# Exploring minibinder mutations against a bacterial HPr protein

The target is a bacterial HPr domain-containing protein.

Target sequence: MIEKTFTIKNRLGLHARPAALFVQTSVRHNCKIQVSKVQSGEEIVVNGKSVMGIMMLAAACGEQVKVVLEGADEAAAMKGFEALFQRNFDEE

Starting binder, the first template: ESVQDLIDRQFAPILAEVDRQPVSRRKRRLARRVFRRSQREFREMAREDPKARRLYLGELREADRAGPRGEFWQLALRSLAFVISGGADAFLRN

In silico complex, binder last:
Amino acid sequence: MIEKTFTIKNRLGLHARPAALFVQTSVRHNCKIQVSKVQSGEEIVVNGKSVMGIMMLAAACGEQVKVVLEGADEAAAMKGFEALFQRNFDEE
Amino acid sequence: ESVQDLIDRQFAPILAEVDRQPVSRRKRRLARRVFRRSQREFREMAREDPKARRLYLGELREADRAGPRGEFWQLALRSLAFVISGGADAFLRN
């Protein structure tokens, strides 16, 4: 099991297009993927392979999400997410 | 039945639940805007991106099949509580 926290840097946050790109990355891997928004108080955890789940996080620019991976291909999956967040889901 | 209709059917009960929240009218309006924006973006991406459409269709069919006891509805309720607590205020800024 590995985990990493990412800062959302694209201006519109994890709306439908970034959510779809996230899930397209997720479904290429067999590992379990959970995503949560880092916030004091309440925690909402969503299935990283669910577009509707990722959108329901309502993660905005400047906010942080934690990605937790568990499975044989967890390291490869994490590299995929690192690349995706580094390029800001191909958005400004 | 189209992907657009499935999306609308999945968001309709969420929007109705927003109207039932025991919060100020202002808070209900803000929450409604979050979910309507998400619905609109979902519809647009499903129309414009065939890969996204395929992912959405599979997930939407499962949500429709599972109904109010399914994972999607439970997630929507938790997300609504999160939005009501101010968790999406930054998401709505222009």

All structures and outcomes here are computed predictions, untested by experiment.

## Candidate 1

What does F42D do in the binder's second helix?

Result: It is expected to reduce affinity. F42 rests against target V51, M52 and M55, and with aspartate the model cannot place the binder reliably. Burying a charge among these greasy side chains is probably costly. The template stays.

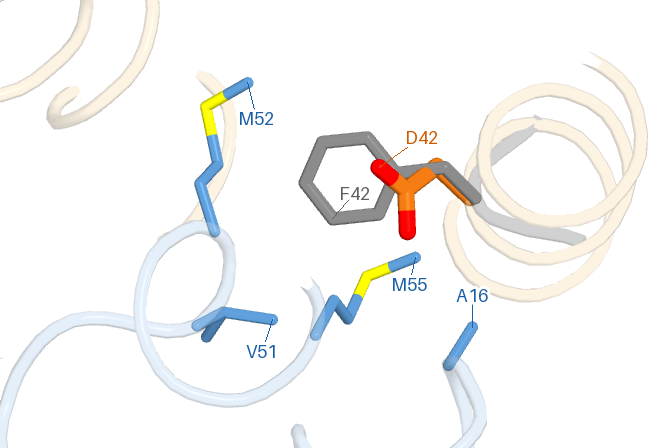
F42D laid onto the template's pose, with the old side chain gray, the new one orange, and target A16, V51, M52 and M55 blue. Only one of the repeated predictions is pictured each time, with dashes for its possible hydrogen bonds; the text counts only contacts that most of the models share.

## Candidate 2

How does F82N, in helix 4, fare?

Result: It is predicted to boost binding. Phenylalanine lies against target K37, Q39 and I44. Asparagine keeps the I44 contact and hydrogen-bonds to Q39, which may suit this partly polar surface. This becomes the template.

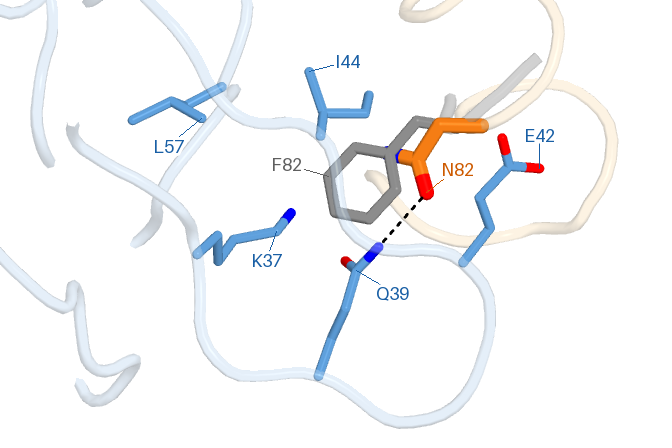
F82N beside target K37, Q39 and I44.

## Candidate 3

What happens when M45L, A52L, E59S and L75I are combined across helices 2 to 4?

Result: The candidate is less likely to bind, by the model, and is dropped. No dependable binding arrangement emerges. In the template, M45 touches target A16, A52 grazes target A20 and Q24, and L75 covers target V46, G53 and M56. Binder E59 hydrogen-bonds to target S50 and the backbone of V51 and M52. Serine may be too short to replace it, but no single mutation can be blamed.

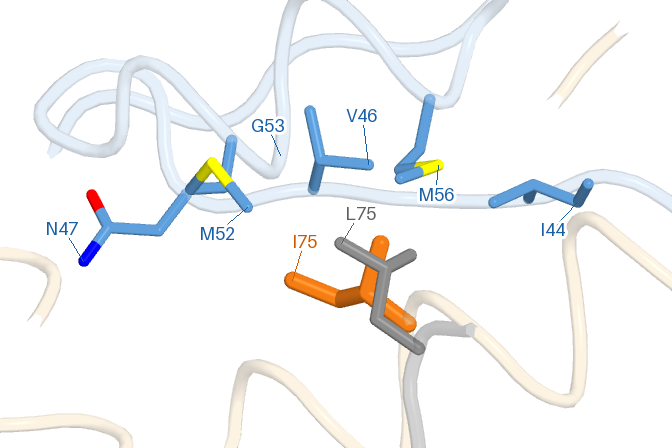
L75I near target V46, G53 and M56.

## Candidate 4

What about shortening a helix 2 side chain with M45A?

Result: Predicted binding is about the same, and M45 stays. Alanine still touches target A16, suggesting that methionine's length adds little in this template.

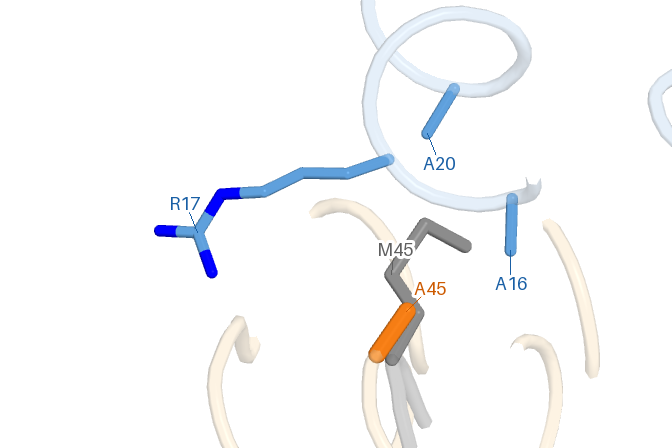
M45A with target A16, R17 and A20.

## Candidate 5

How does R78I, in helix 4, affect binding?

Result: It is predicted to diminish binding, so R78 remains. Arginine only brushes target I44 and V45, yet with isoleucine the binder's placement becomes uncertain. Those faint contacts do not explain the loss.

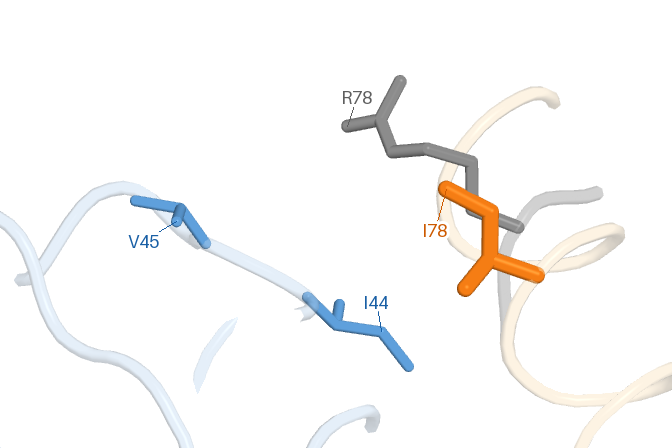
R78I beside target I44 and V45.

## Candidate 6

What does F42V do in helix 2?

Result: It is expected to enhance affinity, and joins the template. Where the ring touched target V51, M52 and M55, valine touches only M55. Meanwhile, binder F11 reaches target M52, S38 meets target M55, and Y56 hydrogen-bonds to the backbone of target A16. A smaller nonpolar residue may let its neighbors settle closer.

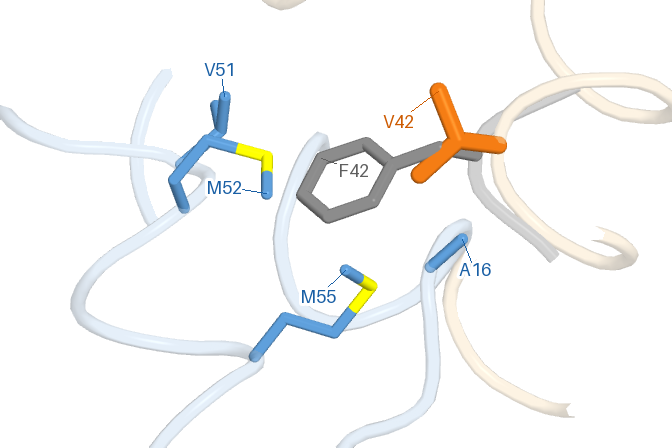
F42V with target A16, V51, M52 and M55.

## Candidate 7

What follows from S79I in helix 4?

Result: The model finds this candidate more likely to bind, making it the template. Serine's hydrogen bond to the backbone of target M56 disappears, but isoleucine still sits against that methionine, plausibly a better match for its oily side chain. Binder V42 and L60 also reach target M52, and E71 gains a hydrogen bond to target N47.

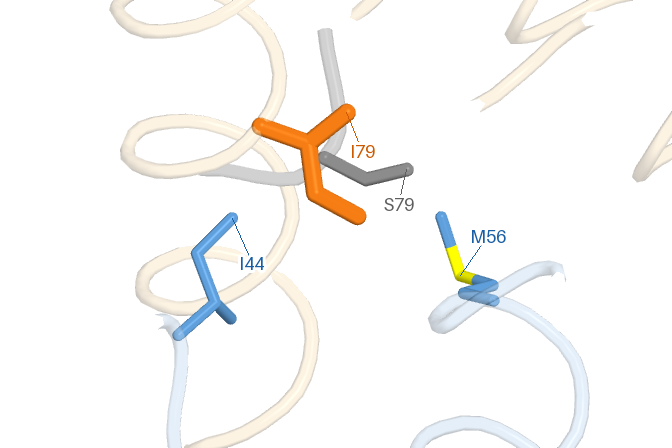
S79I beside target I44 and M56.

## Candidate 8

With I79 in place, how does V42F fare?

Result: It is expected to reduce affinity, so V42 stays. Valine now touches target M52, while the ring also reaches M55 and M56. However, binder F11, S38 and E41 lose their contacts with target M52, M55 and H15, respectively. Bulk here seems to come at the neighbors' expense.

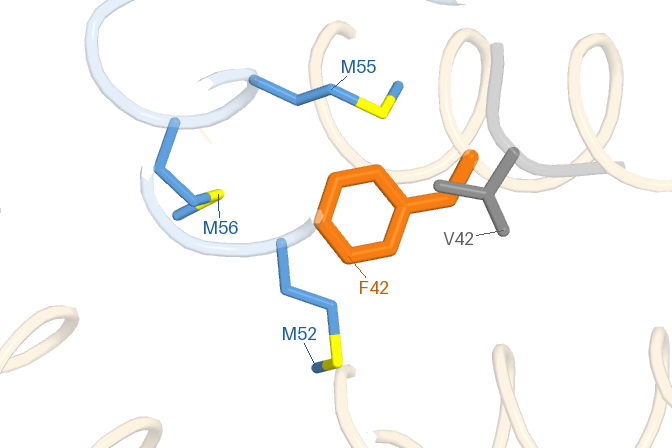
V42F with target M52, M55 and M56.

## Candidate 9

What do S38Q, E41R, K51D and N82F do together?

Result: They are predicted to boost binding, and all enter the template. In helix 2, S38 simply touched target M55, whereas the longer Q38 hydrogen-bonds to the backbone of M55 and M56. Position 41 leaves target H15 and A16, with arginine bonding to the M55 backbone. Both new side chains carry donors suited to backbone carbonyls.

In helix 3, D51 remains peripheral, near target Q24. In helix 4, F82 extends the contact from target I44 to Q39 and E42. Asparagine was preferred there earlier, so the group's gain need not mean that phenylalanine helps.

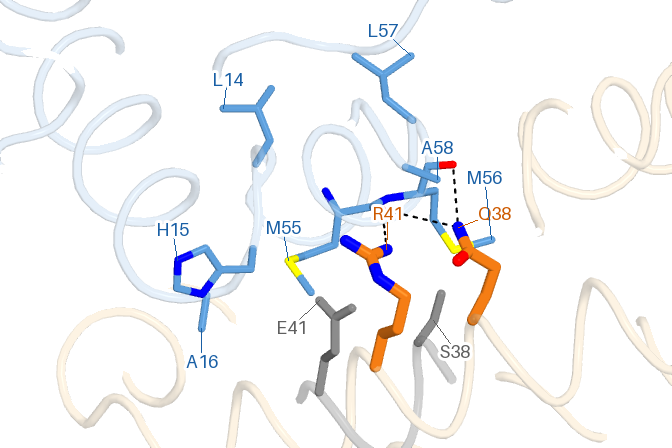
E41R and S38Q near target H15, A16, M55 and M56.

## Candidate 10

How does helix 2 respond to V42H?

Result: The mutation is predicted to diminish binding and is set aside. Like phenylalanine, histidine reaches beyond target M52 to M55 and M56. Elsewhere, binder R78 loses a salt bridge with target E42. A larger, more polar ring probably fits this methionine patch less well than valine.

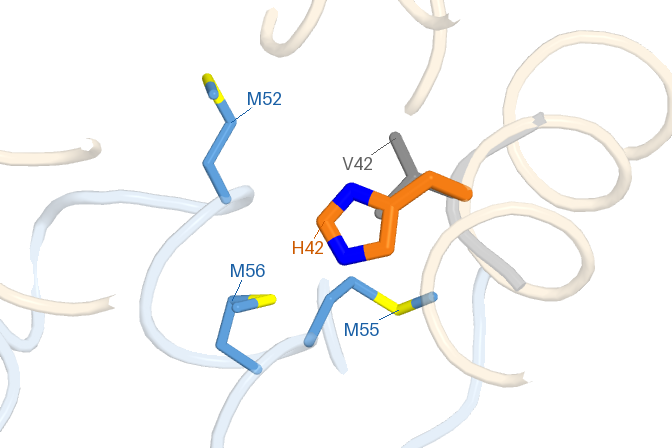
V42H with target M52, M55 and M56.

## Candidate 11

What comes of combining Q38V, Y56I, F72I and A90Q?

Result: Binding is less likely, by the model, and the template holds. V38 touches target M56, but its side chain cannot make glutamine's hydrogen bonds. Position 56, in helix 3, shifts from target M52 to V51, while position 72, in helix 4, loses target M56. In helix 5, Q90 keeps a backbone hydrogen bond to target K37. A looser grip around target M56 may be responsible, though the mutations' effects cannot be separated.

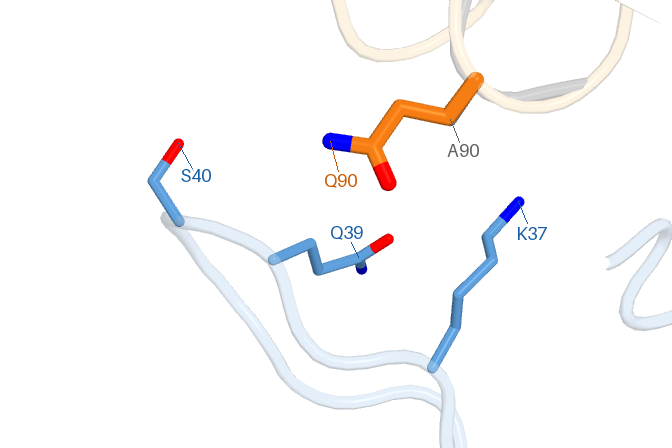
A90Q near target K37, Q39 and S40.

## Candidate 12

What does Q38L do alone in helix 2?

Result: Expected affinity is essentially unchanged, and Q38 stays. Leucine gives up the hydrogen bonds to the backbone of target M55 and M56 but still leans on M56. Those bonds appear dispensable, perhaps because nonpolar contact compensates.

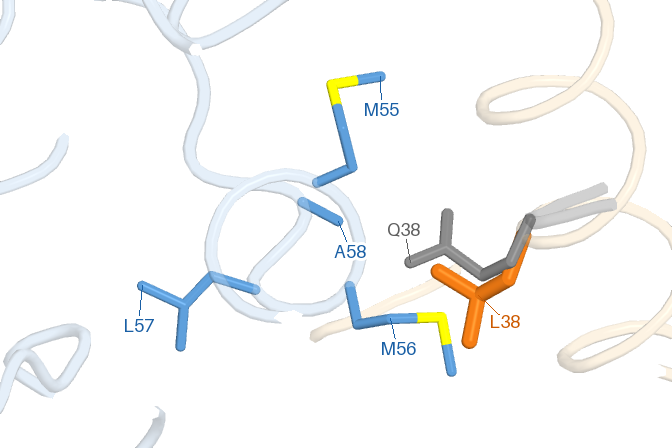
Q38L beside target M55, M56 and A58.

## Candidate 13

What about R54E, a charge reversal in helix 3?

Result: It is expected to reduce affinity and is not kept. Arginine skims target Q24, while glutamate has no lasting contact. The salt bridge between binder R78 and target E42 also goes, but it did so with Q38L at no evident cost, leaving the cause unclear.

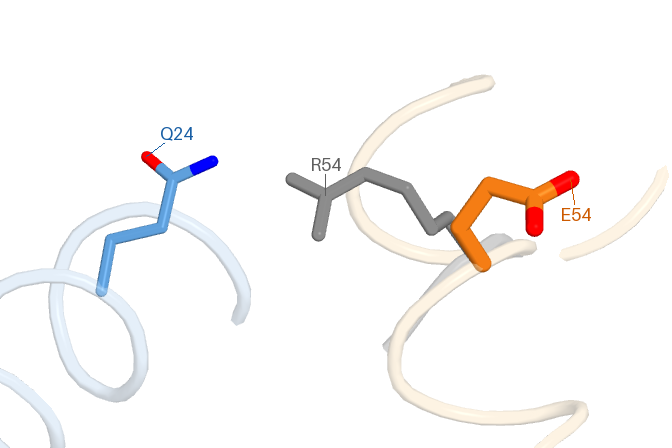
R54E near target Q24.

## Candidate 14

How do M45V, D51I, E59Y and F82W fare together?

Result: They are predicted to diminish binding sharply, and none is kept. Y59 touches target S50 and M52 but loses glutamate's hydrogen bonds to S50 and the V51 backbone. V45 retains target A16 but not M55, I51 stays peripheral, and W82 trades target Q39 for G41. Binder Q38 and R41 also lose hydrogen bonds to the target backbone. The lost polar anchors may matter, but no mutation is isolated.

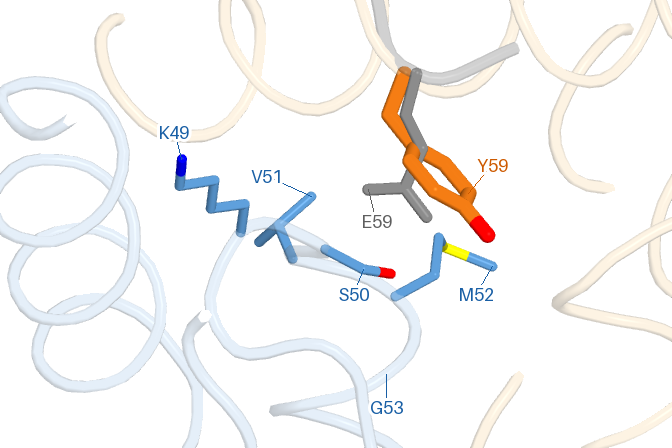
E59Y with target S50, V51 and M52.

## Candidate 15

What is the effect of Q10I in helix 1?

Result: The candidate is far less likely to bind, by the model, so Q10 stays. Glutamine scarcely reaches target M52, and isoleucine makes no consistent contact. Binder R41 loses its hydrogen bond to target M55, and binder M45 loses contact with the same residue. This hints at an indirect shift, without explaining so large a drop.

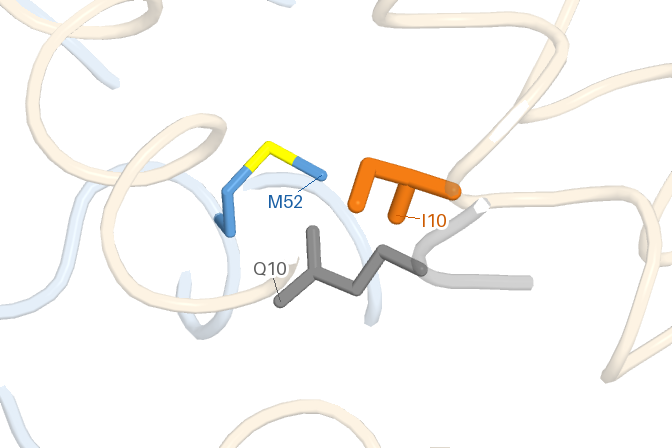
Q10I near target M52.

## Candidate 16

What does E71N do in helix 4?

Result: Predicted affinity is about level, and E71 remains. Glutamate touches and hydrogen-bonds to target N47, whereas the shorter asparagine finds no stable partner. That bond appears to contribute little.

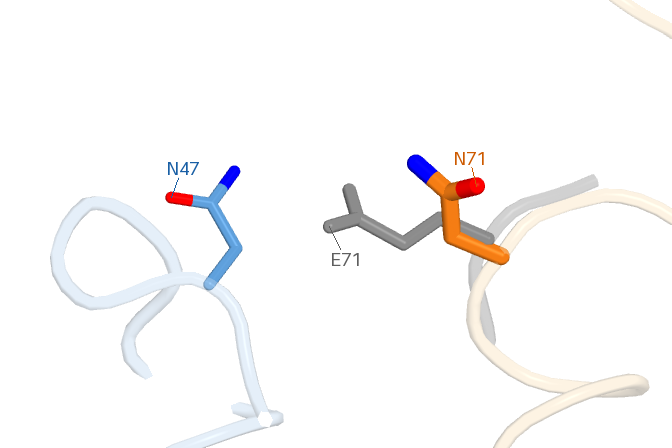
E71N beside target N47.

## What this target wants

The best design is candidate 9, predicted to bind far better than the start. It carries S38Q, E41R, F42V, K51D and S79I, with position 82 back at phenylalanine.

Final sequence: ESVQDLIDRQFAPILAEVDRQPVSRRKRRLARRVFRRQQRRVREMAREDPDARRLYLGELREADRAGPRGEFWQLALRILAFVISGGADAFLRN

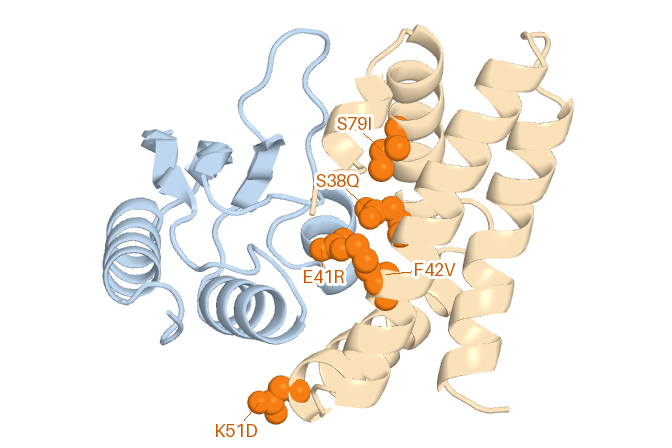
The final complex, with the target pale blue, the binder pale orange, and side chains that differ from the start as orange spheres.

The predictions favor a nonpolar cover over target M52, M55 and M56, supplied by binder F11, F35, V42, M45, Y56, F72, L75 and I79. The clearest preferences are a small hydrophobic residue at 42 and isoleucine over serine at 79.

Polar contacts surround this core. Binder E59 bonds to target S50, Q38 and R41 reach the target backbone, and D49, R78 and R93 form salt bridges with target R17, E42 and E63, respectively. Their individual value is less certain: position 38 accepts leucine, and the hydrogen bond from 71 seems optional.

The predictions argue against aspartate or a bulky ring at 42, and for caution at E59, whose replacements lost ground but came only in groups. They also favor keeping binder Q10, R54 and R78, where mutations reduce expected affinity despite only faint contacts in the templates tested.